Client: How does a small binder grip a surface that mixes long, positively charged side chains with exposed rings and open backbone? The target is a putative HTH-type transcriptional regulator from Pseudomonadota, or possibly one domain of it.

Target sequence: MKKTDNATASKQVKKTKERAALPLSNADLEAFRSNCALASALDIIGDKWSLLLVRDLMFGIDTFSKLQSRPETIPSNILASRLKRLQGQGLIEKTPYQERPVRYRYTLTSVGWALKPILLSLTKWGLDNIEGAVAPDFVRDHIEAAQLSAKSDG

Starting minibinder, 71 residues: MPTEKEKLDALIKFHNKYNPGEPAKTIEELNENADLDELEALIEAVKDPEEKEIQKMGLDLFIKKMEELQQ

Modelled complex:
Amino acid sequence: MKKTDNATASKQVKKTKERAALPLSNADLEAFRSNCALASALDIIGDKWSLLLVRDLMFGIDTFSKLQSRPETIPSNILASRLKRLQGQGLIEKTPYQERPVRYRYTLTSVGWALKPILLSLTKWGLDNIEGAVAPDFVRDHIEAAQLSAKSDG
Amino acid sequence: MPTEKEKLDALIKFHNKYNPGEPAKTIEELNENADLDELEALIEAVKDPEEKEIQKMGLDLFIKKMEELQQ
């Protein structure tokens, strides 16, 4: 058991890191059964739909009907449940754009937007390794910009 | 032909089936808890044509009643 080793240092590190408060927690480590960061991320976004919905929200595709109309043809009941899960997990939020009857737009939270580099890297992997995979030019531009920044500067 | 109450009750039950975390008991709660875009999409996906027709009637009635409250 090593938690008590860093009591004093942990207090200072927690205080500094809590200035940027982490919005999600694996405080249910007993429920997760692994503290691996990758495993914890996949427990949140590792289904076949969640990252596609995040992608679409980044594109500004932000109502239920628009999201349902995307080419991957998500079933309506799955879309409904995934939006509720992502909202409950703090990755998205909804705001009304019509009141009577209510219609919502969905937007990414800051935690949701933090997934952008992961989506770009996963898309690049798909482009590099899967015959027939495509991406829009603006996505390819974002991938190229991220690669040049990491390479040169540096 | 279902009554207005039966149409709205059917729509409420339909919403609650897909939204158990945000249930509704009245049309006012349905307006607070439901997304009309979601309801329209879920109803359009119903395969049984008789069920789809009932839910479309409930949806049309719900919309009319909510629009009346704006006046």

Consultant: It has to repay the water it displaces with well-placed polar partners and close packing. The target presents Phe64, Ser76, Asn77, Ala80 and Lys84 on helices, and a loop from Glu99 to Val102 between strands bearing Lys94, Arg103 and Tyr104. All structures and binding effects here are computed and still need testing at the bench.

Client: The first candidate swaps binder Ala34 to Ser, Glu38 to Met and Gln70 to Glu. On the target, Ala34 grazes Val102 and Tyr104, Glu38 lies against Phe64 and Ala80 and pairs with Lys84, and Gln70 rests on Arg100. Which binds more strongly, this or the start?

Consultant: The start, by a wide predicted margin. The candidate has no reliable pose. Methionine cannot form Glu38's salt bridge, which may contribute.

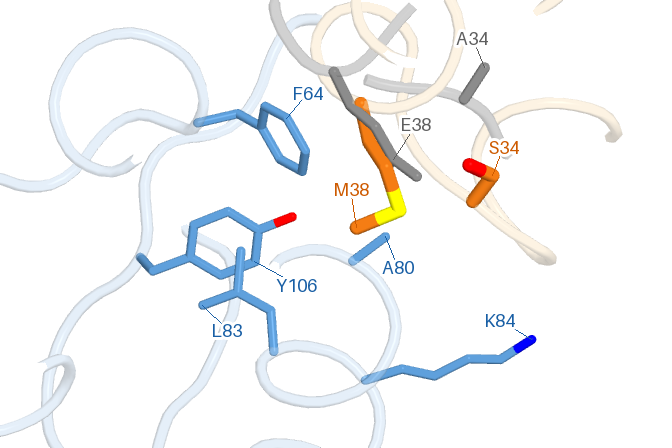
Binder Glu38 to Met and Ala34 to Ser near target Phe64, Ala80 and Lys84, with old side chains gray, new ones orange and target residues blue. Each close-up shows one of several predicted models, with close polar atoms joined by dashes; a bond that most other predictions lack is treated as absent in the text.

Client: Next, Asn31 to Tyr, Glu67 to Lys and Gln70 to Leu. Asn31 hydrogen-bonds to the target backbone at Glu99 and Val102, Glu67 brushes its Arg100, and Gln70 leans on that arginine. Stronger or weaker?

Consultant: Much weaker, as modelled, with no dependable placement. Tyrosine probably cannot reproduce the small amide's bonds, and lysine may repel Arg100.

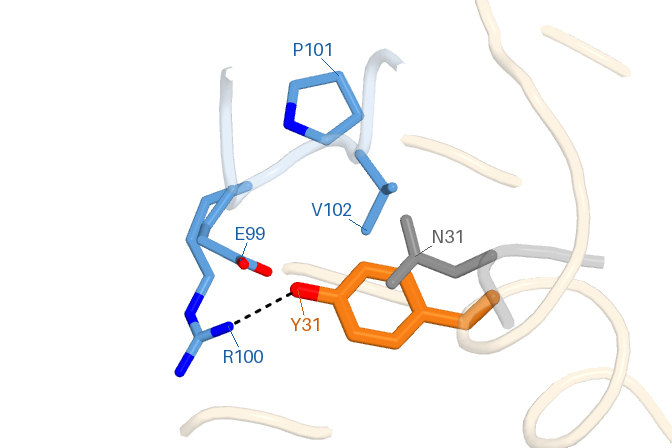
Binder Asn31 to Tyr beside target Glu99 through Val102.

Client: Take Asp37 to Glu, Glu38 to Asp and Phe62 to His. Asp37 engages target Tyr97 and Arg103, Glu38 pairs with its Lys84, and Phe62 covers its Pro101. Gain, loss or no change?

Consultant: A large predicted loss, leaving the pose uncertain. Both acids keep their charge, so their reach may matter, or histidine may cover proline poorly.

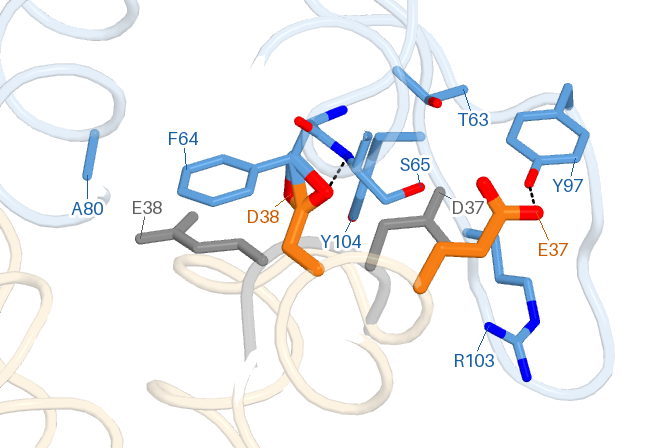
Binder Asp37 to Glu and Glu38 to Asp near target Phe64, Ala80, Tyr97 and Arg103.

Client: Consider Asn19 to Lys, Glu22 to Leu, Phe62 to Trp and Ile63 to Met. The first two meet target Lys84 and Lys94 respectively, and the others sit on its Pro101. Does complementarity improve?

Consultant: No, predicted binding worsens, and no convincing pose emerges. Two target lysines lose their polar partners, a plausible cost, though the reshaped cover over Pro101 could also matter.

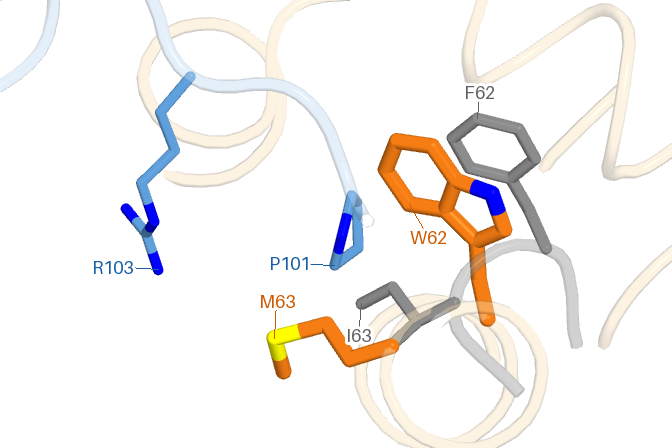
Binder Ile63 to Met and Phe62 to Trp near target Pro101 and Arg103.

Client: Now Leu36 to Phe, Glu38 to Ile and Ala45 to Pro. Leu36 fits against target Pro101 and Arg103, with a backbone bond to Val102; Glu38 pairs with target Lys84, and Ala45 skims target Ser76. Enhancing, neutral or detrimental?

Consultant: Strongly detrimental in the prediction, with no trustworthy pose. An acid is gone, and proline may distort the binder's third helix.

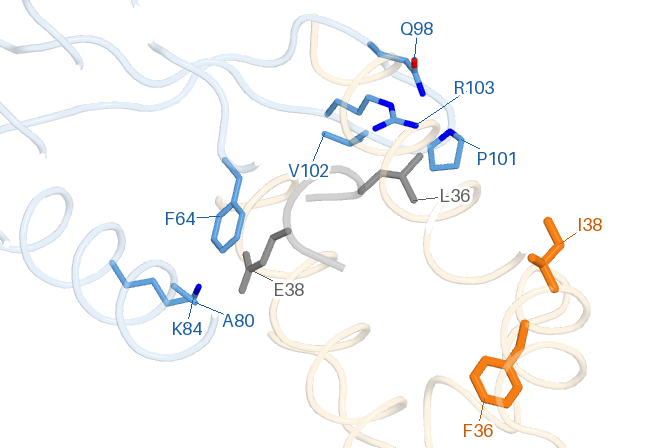
Binder Leu36 to Phe and Glu38 to Ile, overlaid on the earlier pose, near target Phe64, Lys84, Pro101 and Arg103.

Client: How do Leu36 to Lys, Glu40 to Asp and Ala45 to Arg rank against the running best? Leu36 and Glu40 both meet target Arg103, and Ala45 lies at the edge of its Ser76.

Consultant: The running best is expected to bind far more strongly. The candidate's position is unresolved, but two added positive charges seem ill suited to this basic surface.

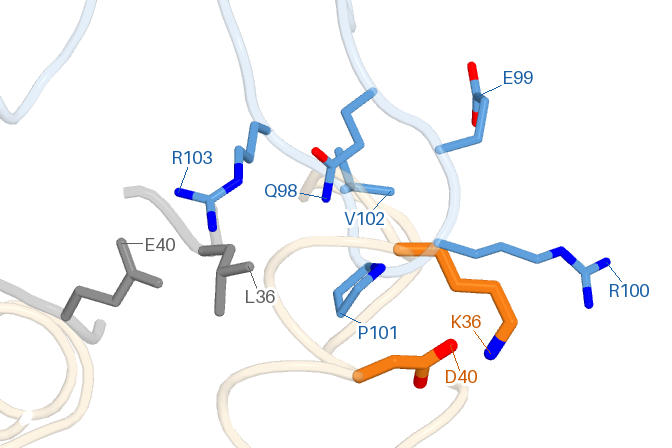
Binder Leu36 to Lys and Glu40 to Asp, overlaid on the earlier pose, beside target Pro101 and Arg103.

Client: Then Asn33 to Arg, Leu36 to His, Glu40 to Gln and Leu42 to Arg. In order, the old residues graze target Lys94, lie on Pro101 and Arg103, pair with Arg103, and touch Ser76. Stronger or weaker?

Consultant: Predicted to be far weaker, without a credible pose. Adding two arginines while removing an acid probably disfavors approach to the target's positive charges.

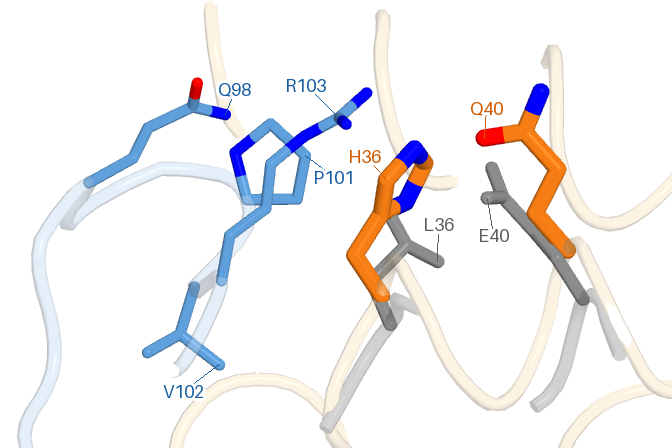
Binder Leu36 to His and Glu40 to Gln near target Pro101, Val102 and Arg103.

Client: What about Glu32 to Val, Leu36 to Glu, Ala41 to Ser and Leu69 to Tyr? Their target partners are, respectively, Tyr104 through a backbone bond, Pro101 through Arg103, Phe64 and, faintly, Arg100. Gain or loss?

Consultant: A heavy computed loss, with no firm pose. Glutamate might suit Arg103, but it would replace a nonpolar contact with Pro101. The four effects cannot be separated.

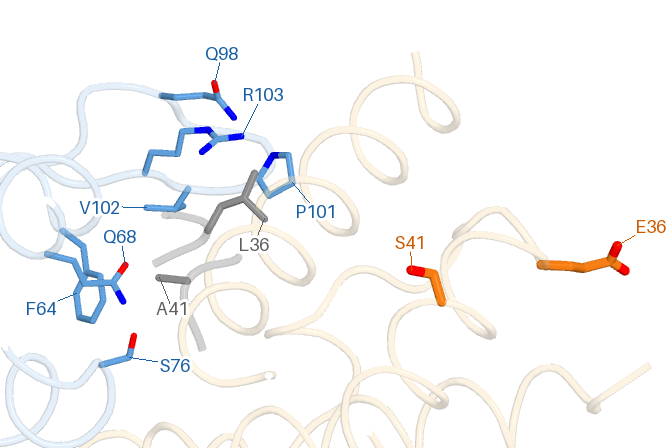
Binder Ala41 to Ser and Leu36 to Glu, overlaid on the earlier pose, near target Phe64, Ser76, Pro101 and Arg103.

Client: Here are Leu36 to Val, Ala41 to Gly, Ala45 to Gly and Leu69 to Gln. Leu36 lies on target Pro101 and Arg103, Ala41 meets its Phe64, and the last two only brush its Ser76 and Arg100. Is the fit better?

Consultant: Yes, predicted binding improves, and all four swaps enter the running best. Val36 keeps the packing, though not the backbone bond to target Val102. Gly41 bonds backbone to backbone with target Asn77, which Gly45 grazes, and Gln69 hydrogen-bonds to target Arg100. Smaller side chains may let the third helix settle closer. Binder Asp35 also replaces Glu22 as the partner of target Lys94.

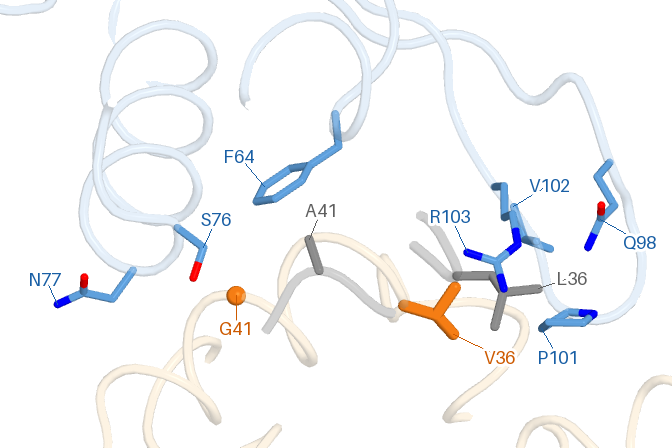
Binder Leu36 to Val and Ala41 to Gly near target Phe64, Asn77, Pro101 and Arg103.

Client: From there, classify Gly41 to Asn, Glu44 to Asn, Gly45 to Asp and Met66 to Arg. Gly41 bonds to target Asn77 and Gly45 skims it, Glu44 skims target Ser76, and Met66 covers target Arg100 and Pro101.

Consultant: Detrimental, by the prediction. Asn41 and Asp45 both bond to target Ser76, while Asn44 finds no lasting partner. But Arg66 sits near the like charge of target Arg100, and binder Asn31 loses both bonds to the loop backbone. Those costs may outweigh the new bonds.

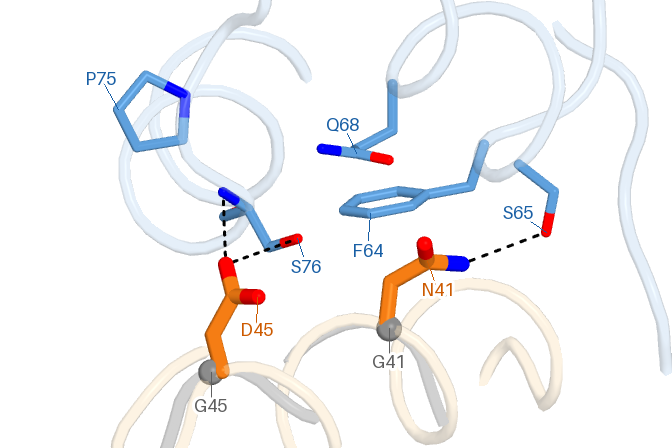
Binder Gly41 to Asn and Gly45 to Asp near target Phe64, Ser65 and Ser76, with the old binder overlaid on the new pose.

Client: Rank Asn33 to His, Glu44 to Asn and Lys47 to Glu against the running best. Only Glu44 touches the target, lightly, at Ser76.

Consultant: The candidate is predicted to bind more strongly, so all three carry forward. Asn44 now hydrogen-bonds to target Ser76, His33 brushes target Tyr104, and binder Glu38 gains a salt bridge to target Lys94. Glu47 makes no steady contact but may help through overall charge. Asn44 made no such bond in the previous candidate, so its value seems to depend on its neighbors.

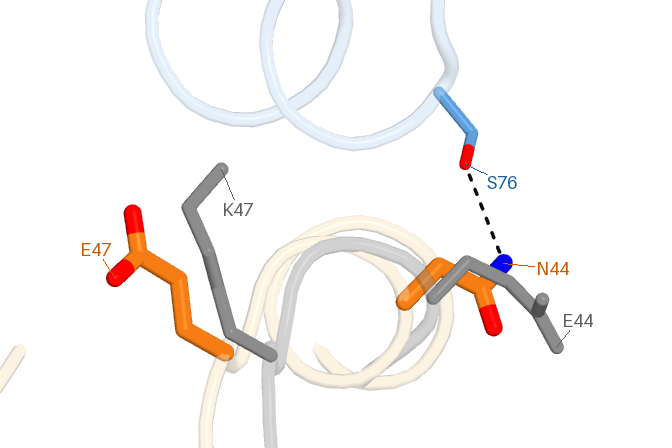
Binder Glu44 to Asn and Lys47 to Glu, with target Ser76.

Client: Next come Asn19 to Ser, Glu38 to Ala, Gly41 to Ala and Gln69 to Ala. These currently bond to target Lys84, Lys94, Asn77 and Arg100, respectively. Stronger or weaker?

Consultant: Much weaker in the model, with no settled pose. Three polar side chains are shortened or stripped, and a methyl at 41 may hinder close approach.

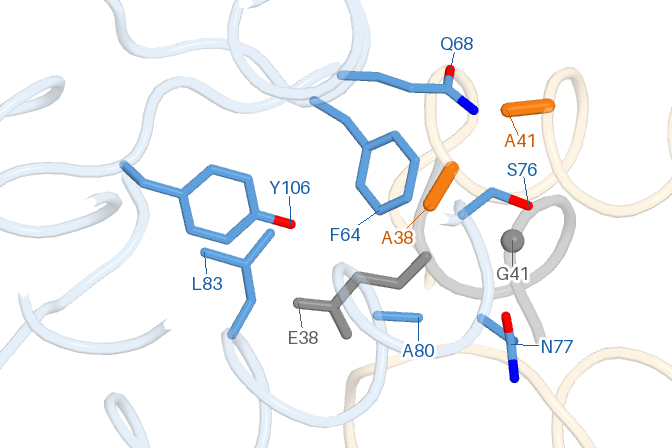
Binder Glu38 to Ala and Gly41 to Ala near target Phe64, Asn77 and Ala80.

Client: Take Lys13 to Glu, Lys25 to Glu and Ala34 to Asp. Neither lysine has a steady target contact, and Ala34 grazes target Val102 and Tyr104. Gain, loss or no change?

Consultant: A large predicted loss. Asp34 still only grazes those residues, and neither glutamate engages. Both salt bridges to target Lys94 disappear, as does binder Asn44's bond to Ser76, despite added contacts with the target loop. The swapped residues' own contacts do not explain this.

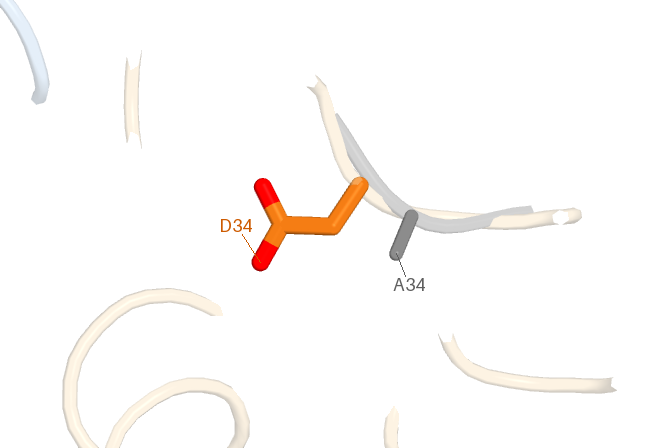
Binder Ala34 to Asp, with no target residue close enough to draw.

Client: And Lys7 to Ala, with Lys25 to Glu and Ala34 to Asp? Again the lysines have no steady target partner and Ala34 only a glancing touch. Does complementarity improve?

Consultant: Yes, binding is predicted to improve, and all three join the running best. Asp34 now forms a salt bridge with target Lys84, though the bridges to Lys94 go; Ala7 and Glu25 make no steady contact. This differs from the previous candidate only at binder positions 7 and 13. Keeping Lys13, removing Lys7, or both must account for that gap, perhaps by influencing the fold or docking.

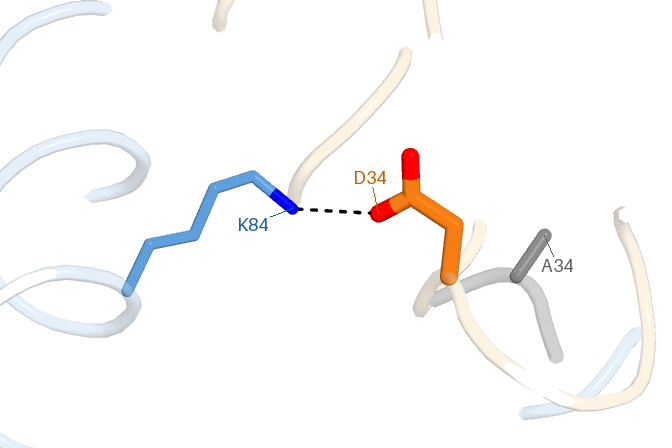
Binder Ala34 to Asp beside target Lys84.

Client: Classify Asn31 to Phe, Asp34 to Glu and Met66 to Gln. Asn31 bonds to the target backbone at Glu99 and Val102, Asp34 pairs with its Lys84, and Met66 lies over its Arg100 and Pro101.

Consultant: Strongly detrimental to predicted affinity. Glu34 keeps the salt bridge, and Gln66 touches target Pro101 and bonds to the Val102 backbone, but leaves Arg100. Phe31 has no lasting contact. Losing the amide's grip on the loop is a likely cause, though it is not isolated.

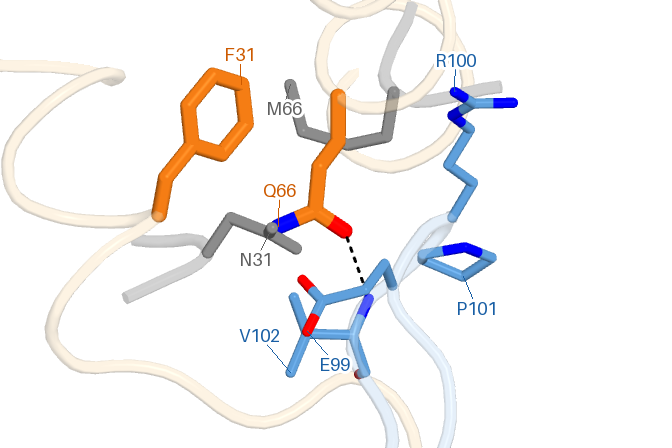
Binder Met66 to Gln and Asn31 to Phe beside target Glu99 through Val102.

Client: Rank Glu28 to Gln, Glu32 to Trp, Met66 to Asn and Gln70 to Met against the running best. Glu28 has no steady target partner, Glu32 has a backbone bond with target Tyr104, and the other two hold target Arg100, with Met66 also on Pro101.

Consultant: The running best is predicted to be far stronger, and the candidate cannot be placed reliably. Two acids go, and shortening 66 while removing the amide at 70 may loosen the hold on the loop.

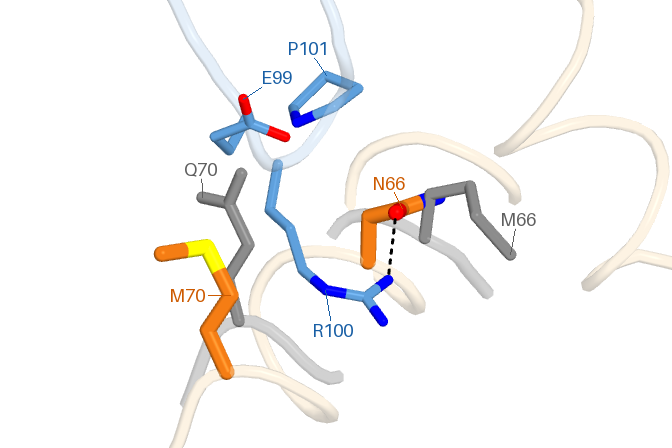
Binder Met66 to Asn and Gln70 to Met near target Glu99, Arg100 and Pro101.

Client: Which design is best overall, and what does this target want?

Consultant: The best carries Ala7, Glu25, His33, Asp34, Val36, Gly41, Asn44, Gly45, Glu47 and Gln69. It is predicted to bind far better than the start, with a confidently modelled interface.

Final sequence: MPTEKEALDALIKFHNKYNPGEPAETIEELNEHDDVDELEGLINGVEDPEEKEIQKMGLDLFIKKMEEQQQ

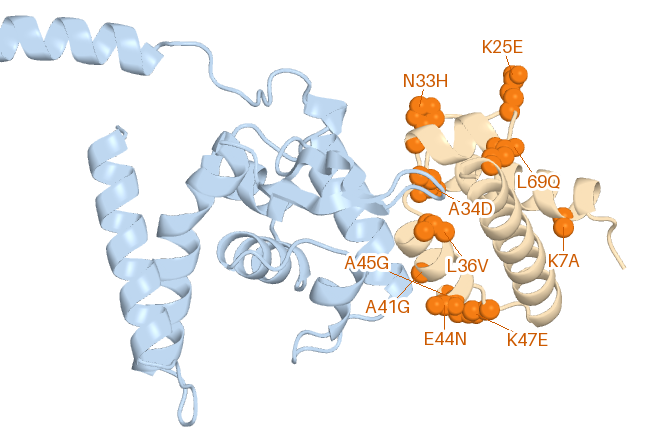
The final complex, target pale blue and binder pale orange, with side chains that differ from the start as orange spheres.

Consultant: The predictions favor acids at binder positions 34 and 38 for target Lys84, and at 37 for target Arg103. They favor nonpolar cover on target Pro101 from Val36, Phe62, Ile63 and Met66, with Asn31 bonding to the loop backbone and Gln69 and Gln70 holding Arg100. Against the target's helices, they favor glycine at 41 by Asn77, Leu42 on Ala80 and Lys84, and a short amide at 44 for Ser76.

They discourage added positive charge facing the site, aromatic rings at 31 or 36, and replacing Glu38 or Met66. Since the swaps all come in groups, these are preferences inferred from combinations.